Scientist: The target is 3-deoxy-manno-octulosonate cytidylyltransferase from Streptomyces, possibly just one domain of it. The site spans strands, flanking helices and loops, and the starting design is a 75-residue minibinder.

Target: MAHGALAVNAYTELDDAVAVLDHNVVKVVIEANGNALMFSRQPIPYPRGDRPRYLRQLGLYGFTGTALRLFQQLPQGPLERTEGVEMLRFIEHGHGVRMLCVADDGLAVDTPEDLARASATLRSRVARHLSP

Starting binder: SDDLYIVFPVRGPDGSPSVVAHVIDDAGNVRPVDLSRFEPVETFARNARDNLMDAEEMERIMREFIDALLAELDQ

Predicted complex (target, then binder):
């Protein structure tokens, strides 16, 4: 199933100028192959030329066990310490973070019932994926 | 084979930010895990607080993300 270390993080497009300027909102820039180039609480990229579509990091992640063990072994670097964004630890040590687009920037599971539904969804999709 | 962890933010019982994870093993079994081993929970939860979604939106988002993640693993 796993093909080495894999760290994955969800993102969505920002269309709210206030959110772009909000330092509690983490912006991400993504390279052509789908991996994160940088995360920052500042608006990135700077629009000196064309106006960019700003992208927001979401709090939804996927890791292989290998990736989590790697994360635990790697020291914090200066970018992670400065920005306060954990995924920068991978990038600062030359490891990719795959970014996956989702259609909504909403996020927290609000109640125990919502958590149970999320768990059931996860079980259903994994079971379907493993079936011939 | 390597286990797969899905990590997402939740609202704790007192309304404070928190995080949960589920691990998926080689056989496809899914169980919750304690995150104290690997990541400061506070930062993950803080990144997720700006918008709440209803249960239907959350299920859709989780489904989309899980399907995309599993597709990445098959490559």
């Amino acid at each position: 199933m796993a093909h080495g270390a894999l760290a994955v993080n969800a993102y969505t497009e920002l269309d709210d100028a206030v959110a772009v300027l909000d330092h509690n909102v983490v912006k991400v820039v993504i390279e052509a192959n789908g991996n994160a180039l940088m995360f920052s609480r500042q608006p990135i990229p700077y629009p000196r030329g064309d106006r960019p579509r700003y992208l927001r990091q979401l709090g939804l992640y996927g890791f292989t066990g290998t990736a989590l063990r790697l994360f635990q072994q790697l020291p914090q670097g200066p970018l992670e310490r400065t920005e306060g964004v954990e995924m920068l630890r991978f990038i600062e040590h030359g490891h990719g973070v795959r970014m996956l687009c989702v259609a909504d920037d909403g996020l927290a599971v609000d109640t125990p019932e919502d958590l149970a539904r999320a768990s059931a969804t996860l079980r259903s999709r994994v079971a379907r994926h493993l079936s011939p | 084979s390597d286990d797969l962890y899905i990590v997402f933010p939740v609202r704790g019982p007192d309304g404070s930010p928190s995080v949960v994870a589920h691990v998926i093993d080689d056989a496809g079994n899914v169980r919750p895990v304690d995150l104290s081993r690997f990541e400061p929970v506070e930062t993950f939860a803080r990144n997720a607080r700006d918008n709440l979604m209803d249960a239907e939106e959350m299920e859709r988002i989780m489904r989309e993300f899980i399907d995309a993640l599993l597709a990445e693993l098959d490559q």

How are substitutions judged?

Colleague: Every structure and outcome here is a computed prediction, with nothing measured at the bench. Each trial is compared with the parent sequence, the best design up to that point.

Scientist: What does E39D/M53L/F65D do?

Colleague: It is predicted to bind worse. Binder Phe65, in the second helix, lies against a largely hydrophobic patch including target Val8, Ala10, Leu60 and Leu100. Aspartate loses those contacts, plausibly because burying a charge is costly. Binder Leu53 also lets go of target Gly106 and Leu107, and the binder shifts.

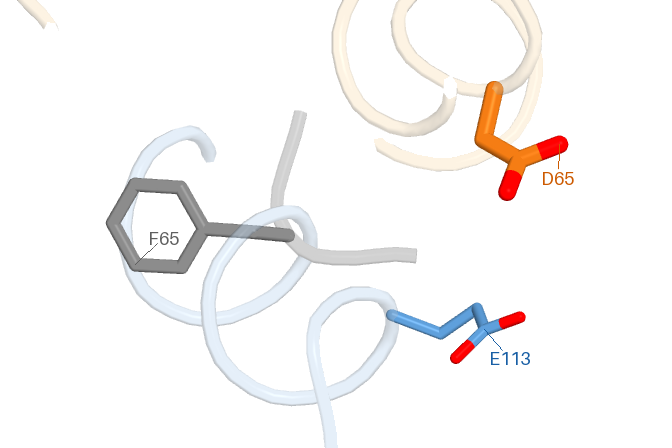
F65D near target Glu113, with the old binder overlaid on the new pose, the old side chain gray, the new orange and target residues blue. In every panel, a dashed line is a polar contact in that particular model; a bond that most other predictions lack is treated as absent in the text.

Scientist: And D2I/V7Y/V10A?

Colleague: It ranks far lower. In the parent sequence, Asp2 forms a salt bridge with target Arg69, Val7 pairs its backbone with target Tyr61, and Val10 touches target Val109. The variant cannot be placed reliably, so the cause stays open.

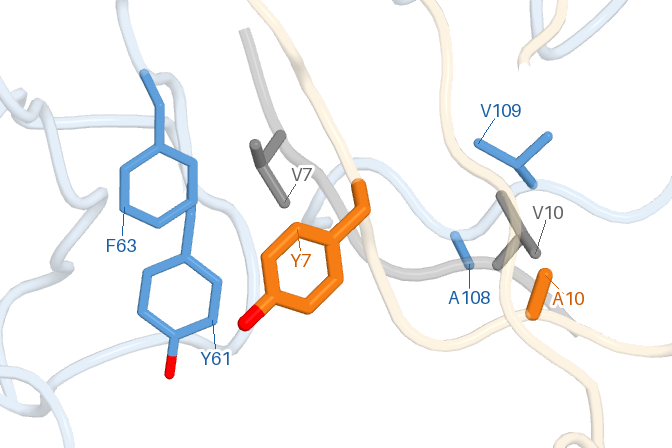
V7Y and V10A with target Tyr61, Phe63, Ala108 and Val109.

Scientist: How about F65W/L70I/E72H?

Colleague: Predicted binding is weaker. Binder Trp65 leaves the hydrophobic patch, Ile70 loses target Val126 and His129, and His72 lacks glutamate's salt bridge to target Arg98. Tryptophan may be too bulky, though any of the three could be responsible.

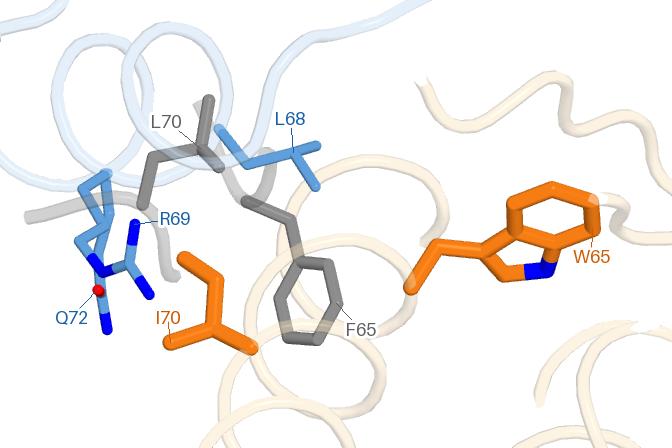
F65W and L70I with target Leu68, Arg69 and Gln72, the old binder overlaid on the new pose.

Scientist: What comes of E57S/R60L/I61T?

Colleague: It ranks about the same. Binder Ser57 removes a negative charge near target Asp104, but Leu60 gives up a salt bridge to that aspartate. Binder Thr61 still touches target Val102 and adds a hydrogen bond to the target's Gly106 backbone. Gains and losses may cancel.

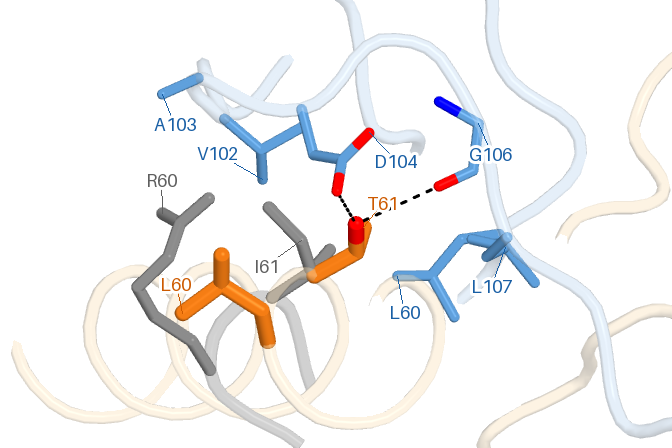
I61T and R60L with target Val102, Asp104 and Gly106.

Scientist: And E39D/L52E/L73M?

Colleague: Predicted binding is essentially unchanged. Binder Asp39 gains a salt bridge with target Arg89, while Met73 loses leucine's contact with target Leu6. Binder position 52 contributes little contact either way.

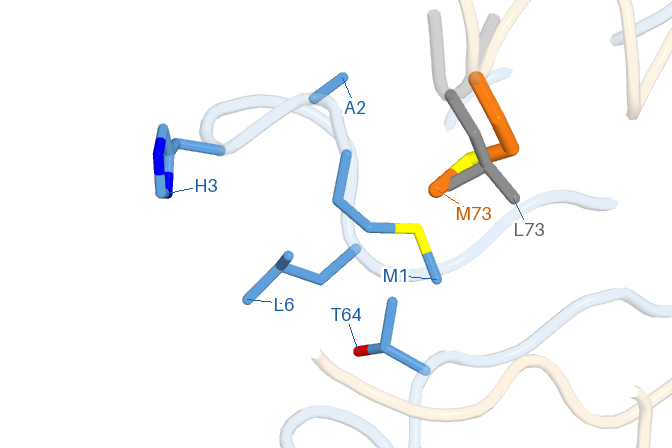
L73M with target Leu6 and Thr64.

Scientist: What about V10F/R37N?

Colleague: It ranks level with the parent sequence. On the binder's first strand, Phe10 trades target Val109 for Leu115, one hydrophobic partner for another. Binder position 37 has no stable contact before or after.

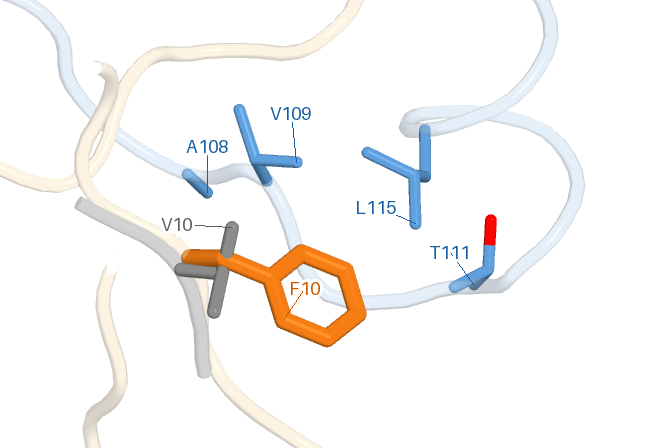
V10F with target Val109 and Leu115.

Scientist: How does A27W/F44N fare?

Colleague: It is expected to make little difference. Binder Phe44 rests against target Glu86, whereas asparagine hydrogen-bonds to target Tyr61, perhaps an even exchange. Binder Trp27, despite its size, only grazes target Leu130, as alanine does.

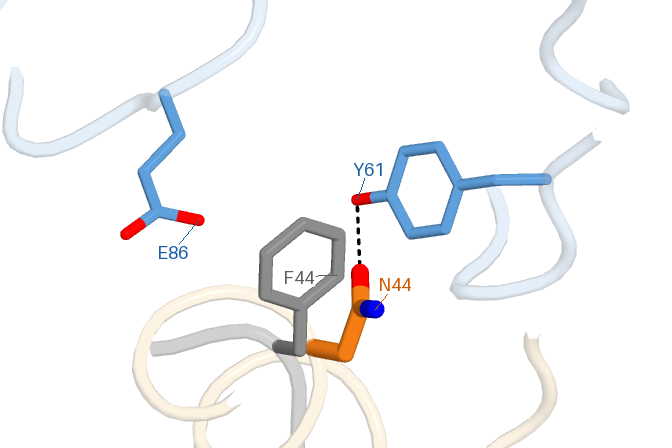
F44N with target Tyr61 and Glu86.

Scientist: And D2L/A55L/L70S?

Colleague: The ranking is about the same. Binder Leu2 loses aspartate's hydrogen bonds and salt bridge, Ser70 gives up packing against target Val126 and His129, and Leu55 stays peripheral. The contacts don't explain why these losses are tolerated.

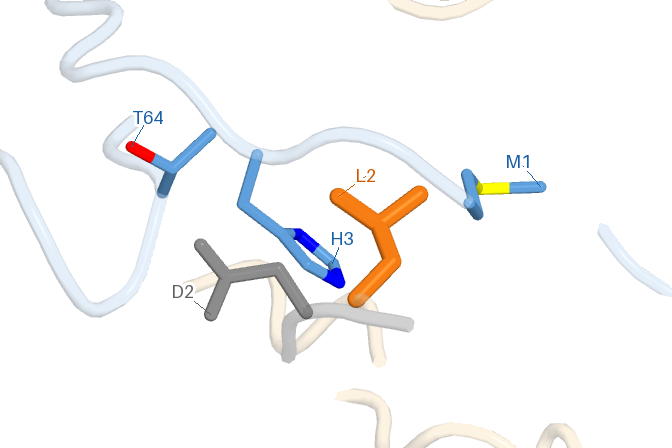
D2L with target Met1, His3 and Thr64, the old binder overlaid on the new pose.

Scientist: What does Y5Q/D74T do?

Colleague: It is expected to hurt. Binder Gln5 keeps the backbone pairing with target Phe63 but loses tyrosine's contact with target Gly65. Binder Thr74 drops the hydrogen bond to target His129. Either loss could matter.

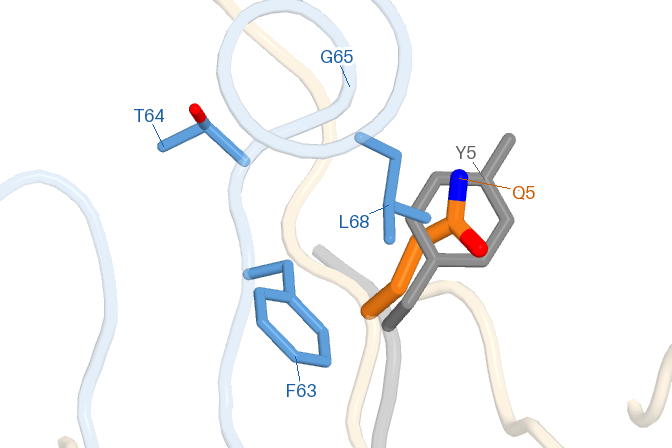
Y5Q with target Phe63, Gly65 and Leu68.

Scientist: What about V23A/D50G?

Colleague: It is predicted to bind better and becomes the parent sequence. Binder position 23 has no lasting target contact in either form. In a binder loop, Asp50 brushes target Arg56, whereas Gly50 brushes target Leu107, Ala108 and Asp110. Glycine's flexibility may let the loop settle, but such light contacts don't explain the gain.

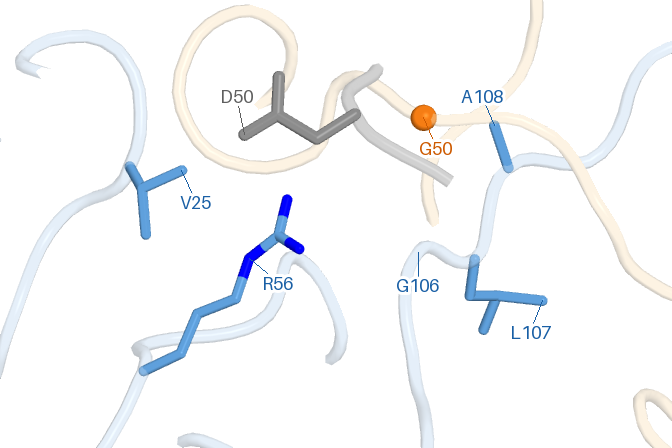
D50G with target Arg56, Leu107 and Ala108.

Scientist: From there, what of I6L/I24L/E72R?

Colleague: Predicted binding is far weaker, and the binder shifts. Its strand positions 6 and 24 both lose target Leu122, perhaps because leucine branches differently from isoleucine. Binder Arg72 loses the salt bridge to target Arg98, whose charge it now shares.

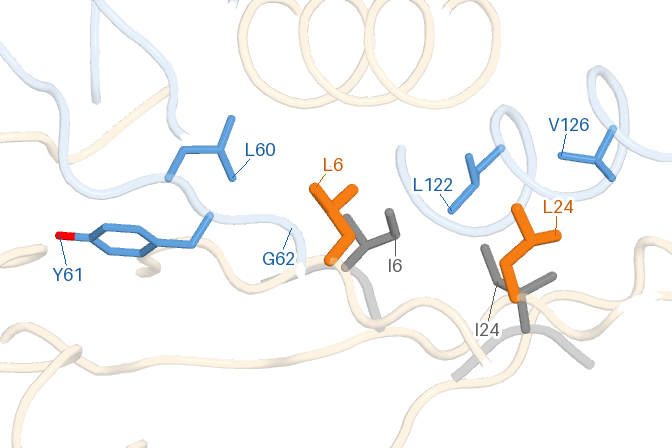
I6L and I24L with target Leu60, Tyr61, Leu122 and Val126.

Scientist: And T43D/L52P/I61L?

Colleague: It is inferior by the score. Binder Asp43 loses threonine's hydrogen bond to target Glu86 and puts one acid beside another. Binder Pro52 withdraws from target Asp114, and Leu61 only skims target Val102 and Asp104, where isoleucine sits closely. The loosening may be cumulative.

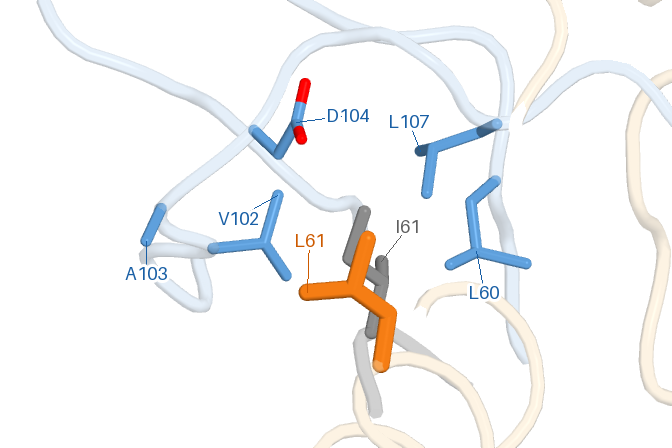
I61L with target Val102, Ala103 and Asp104.

Scientist: How does E59F/L69M do?

Colleague: It ranks lower. Binder position 59 goes from slight contact to lying against target Asp114, Arg117 and Ala118, while Met69 keeps target Val8 and Gly62 and adds target Phe63. These added contacts don't account for the decline.

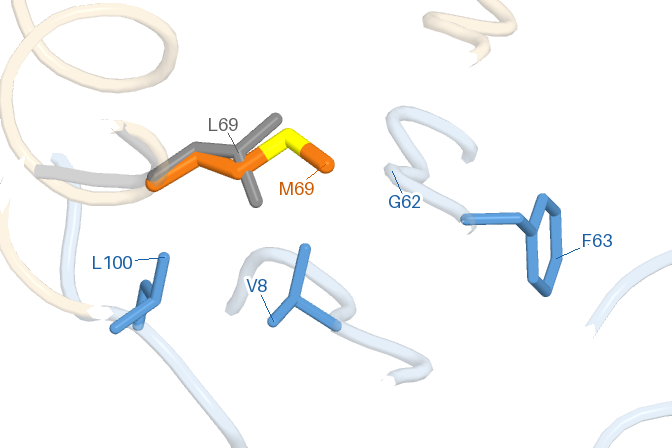
L69M with target Val8, Gly62, Phe63 and Leu100.

Scientist: What about P9R/N47V/A68R?

Colleague: Predicted binding is far stronger, and this becomes the parent sequence. Binder Arg9 forms a backbone hydrogen bond with target Gly59, replacing proline's with target Val109. Unlike proline, arginine has a backbone NH, which may help extend the strand pairing. Binder Val47 settles against target Phe71, where asparagine has only glancing contacts elsewhere, and binder Arg68 trades alanine's contact with target Leu100 for a hydrogen bond to the target's Cys101 backbone.

The binder also shifts, bringing its Pro40 onto target Leu68 and Arg69 while its Phe8 and Val10 leave target Val109. No single substitution can be given the credit.

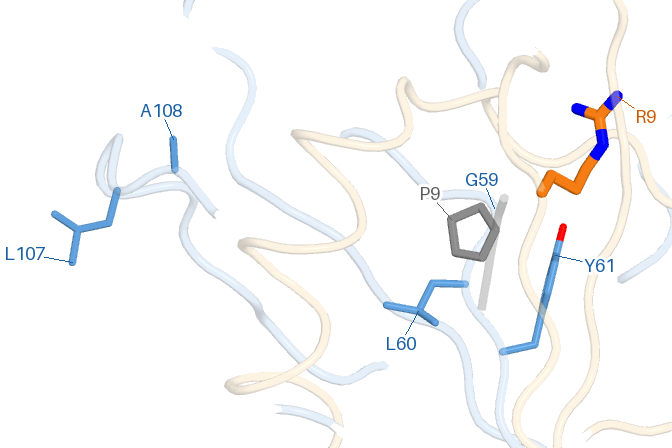
P9R with target Gly59, Leu60 and Tyr61.

Scientist: And D2T/G28F/F65Y?

Colleague: It ranks far lower, with the binder docked differently. Binder Tyr65 meets target Ser119 and Leu122 instead of the hydrophobic patch, which may not accommodate a hydroxyl. Binder Thr2 loses the hydrogen bonds to target Gly65 and Thr66, while Phe28 gains firmer contact with target Leu130.

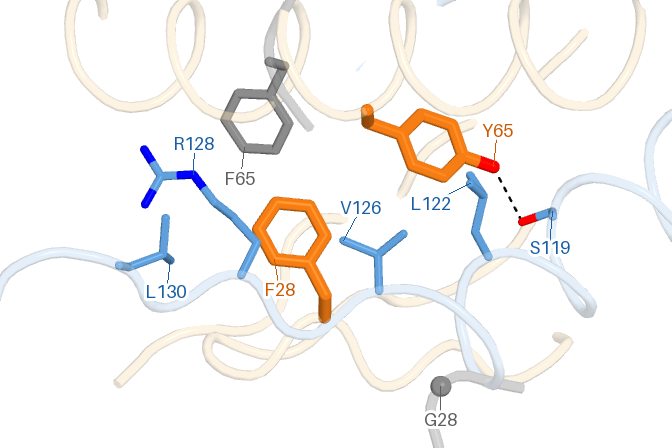
F65Y and G28F with target Ser119, Leu122 and Leu130, the old binder overlaid on the new pose.

Scientist: What does E64L/L69K do?

Colleague: It is predicted to bind far worse, in a different orientation. Binder Leu69 covers target Val8 and Leu100, a greasy surface that probably disfavors a charge, and lysine ends up at target Leu107. Binder Leu64 also loses glutamate's hydrogen bond to the target's Ala103 backbone.

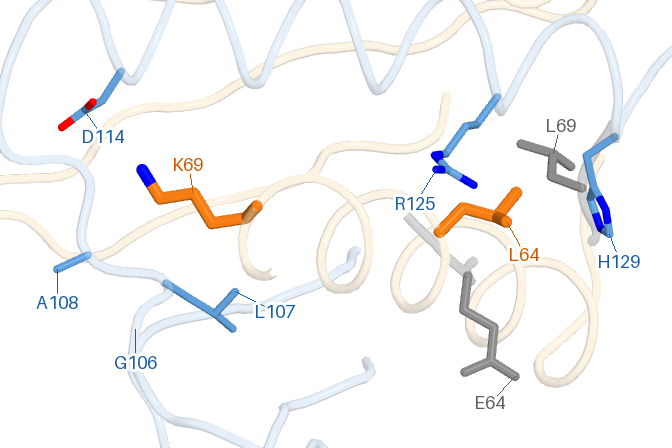
L69K and E64L with target Leu107 and His129, the old binder overlaid on the new pose.

Scientist: How about R37M/N51E?

Colleague: It is far inferior by the score. Binder Asn51 ties its loop to target Val26, Gln57 and Gly59 through hydrogen bonds. Glutamate, whose side chain cannot donate them, moves to target Leu107 and Ala108 as the binder shifts. Losing that network is a plausible cause, although binder Met37, newly touching target Gln72, may contribute.

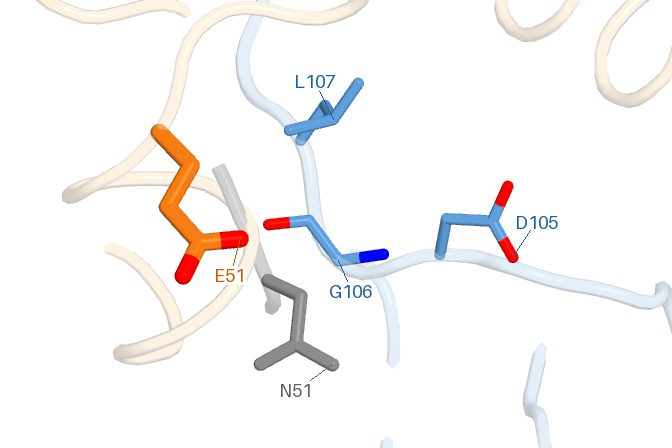
N51E with target Asp105, Gly106 and Leu107, the old binder overlaid on the new pose.

Scientist: And V47T/E56N/F65Y?

Colleague: Predicted binding is much weaker. The binder shifts, its Thr47 losing target Phe71, its Asn56 losing target Ala108, and its Tyr65 making no stable contact. Adding hydroxyls at two hydrophobic contacts may be the trouble, though neither is tested alone.

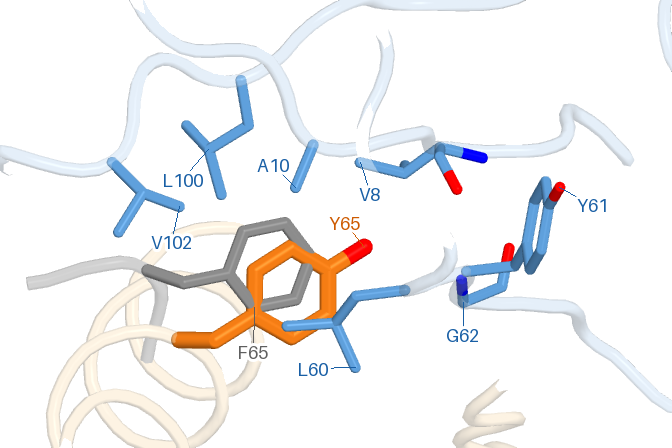
F65Y with target Val8, Ala10, Leu60 and Leu100.

Scientist: What comes of D2S/L69I?

Colleague: It ranks lower. Binder Ser2 loses the hydrogen bonds to target Gly65 and Thr66, and Ile69 scarcely reaches target Val8 and Leu100. Since an earlier parent sequence tolerates losing Asp2, the fit at position 69 may matter more, but the binder has since shifted.

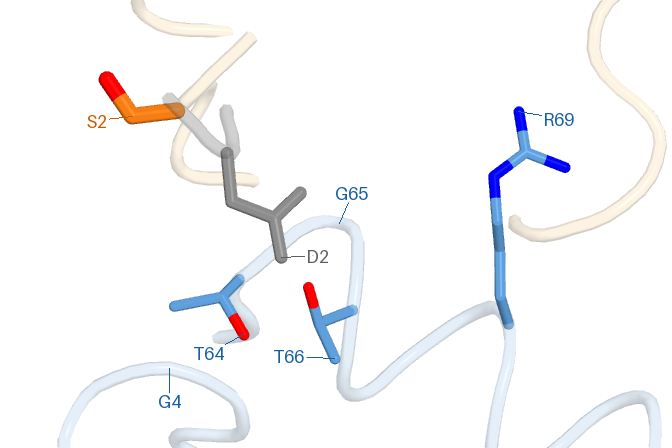
D2S with target Thr64, Gly65 and Thr66.

Scientist: Which design is best overall?

Colleague: The one carrying V23A/D50G and P9R/N47V/A68R. It ranks far above the start, and its interface is predicted with confidence.

Final binder: SDDLYIVFRVRGPDGSPSVVAHAIDDAGNVRPVDLSRFEPVETFARVARGNLMDAEEMERIMREFIDRLLAELDQ

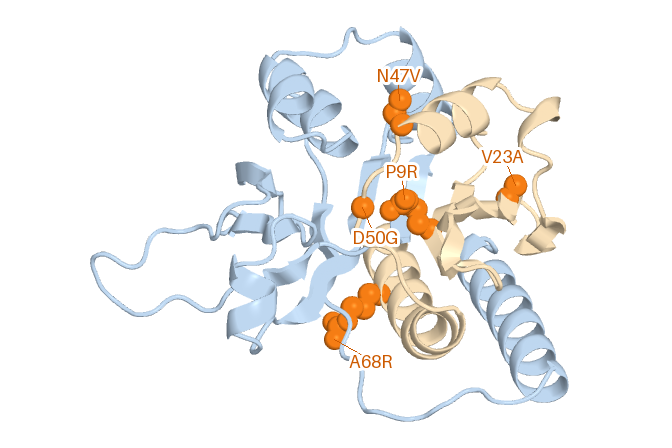
The final complex, with the target pale blue, the binder pale orange and side chains that differ from the start as orange spheres.

Scientist: So what does this target want from a binder?

Colleague: The predictions favor a binder strand whose positions 5, 7 and 9 pair by backbone with target Phe63, Tyr61 and Gly59, probably best without proline at 9. Beside it, they favor closely fitting hydrophobic side chains, binder Phe65 and Leu69, over the patch around target Val8 and Leu100, with binder Ile61 against target Val102. From the binder's first helix, nonpolar Pro40, Phe44 and Val47 cover the surface around target Leu68 and Phe71.

Polar contacts surround this core: binder Asn51 hydrogen-bonds to the target backbone next to the flexible binder Gly50, and binder Glu72 pairs with target Arg98.

The predictions argue against charge, hydroxyls or extra bulk at binder position 65, and against replacing binder Asn51, Leu69 or Glu72. Every variant that alters one of these four ranks lower, though always alongside other substitutions, so each preference remains an inference.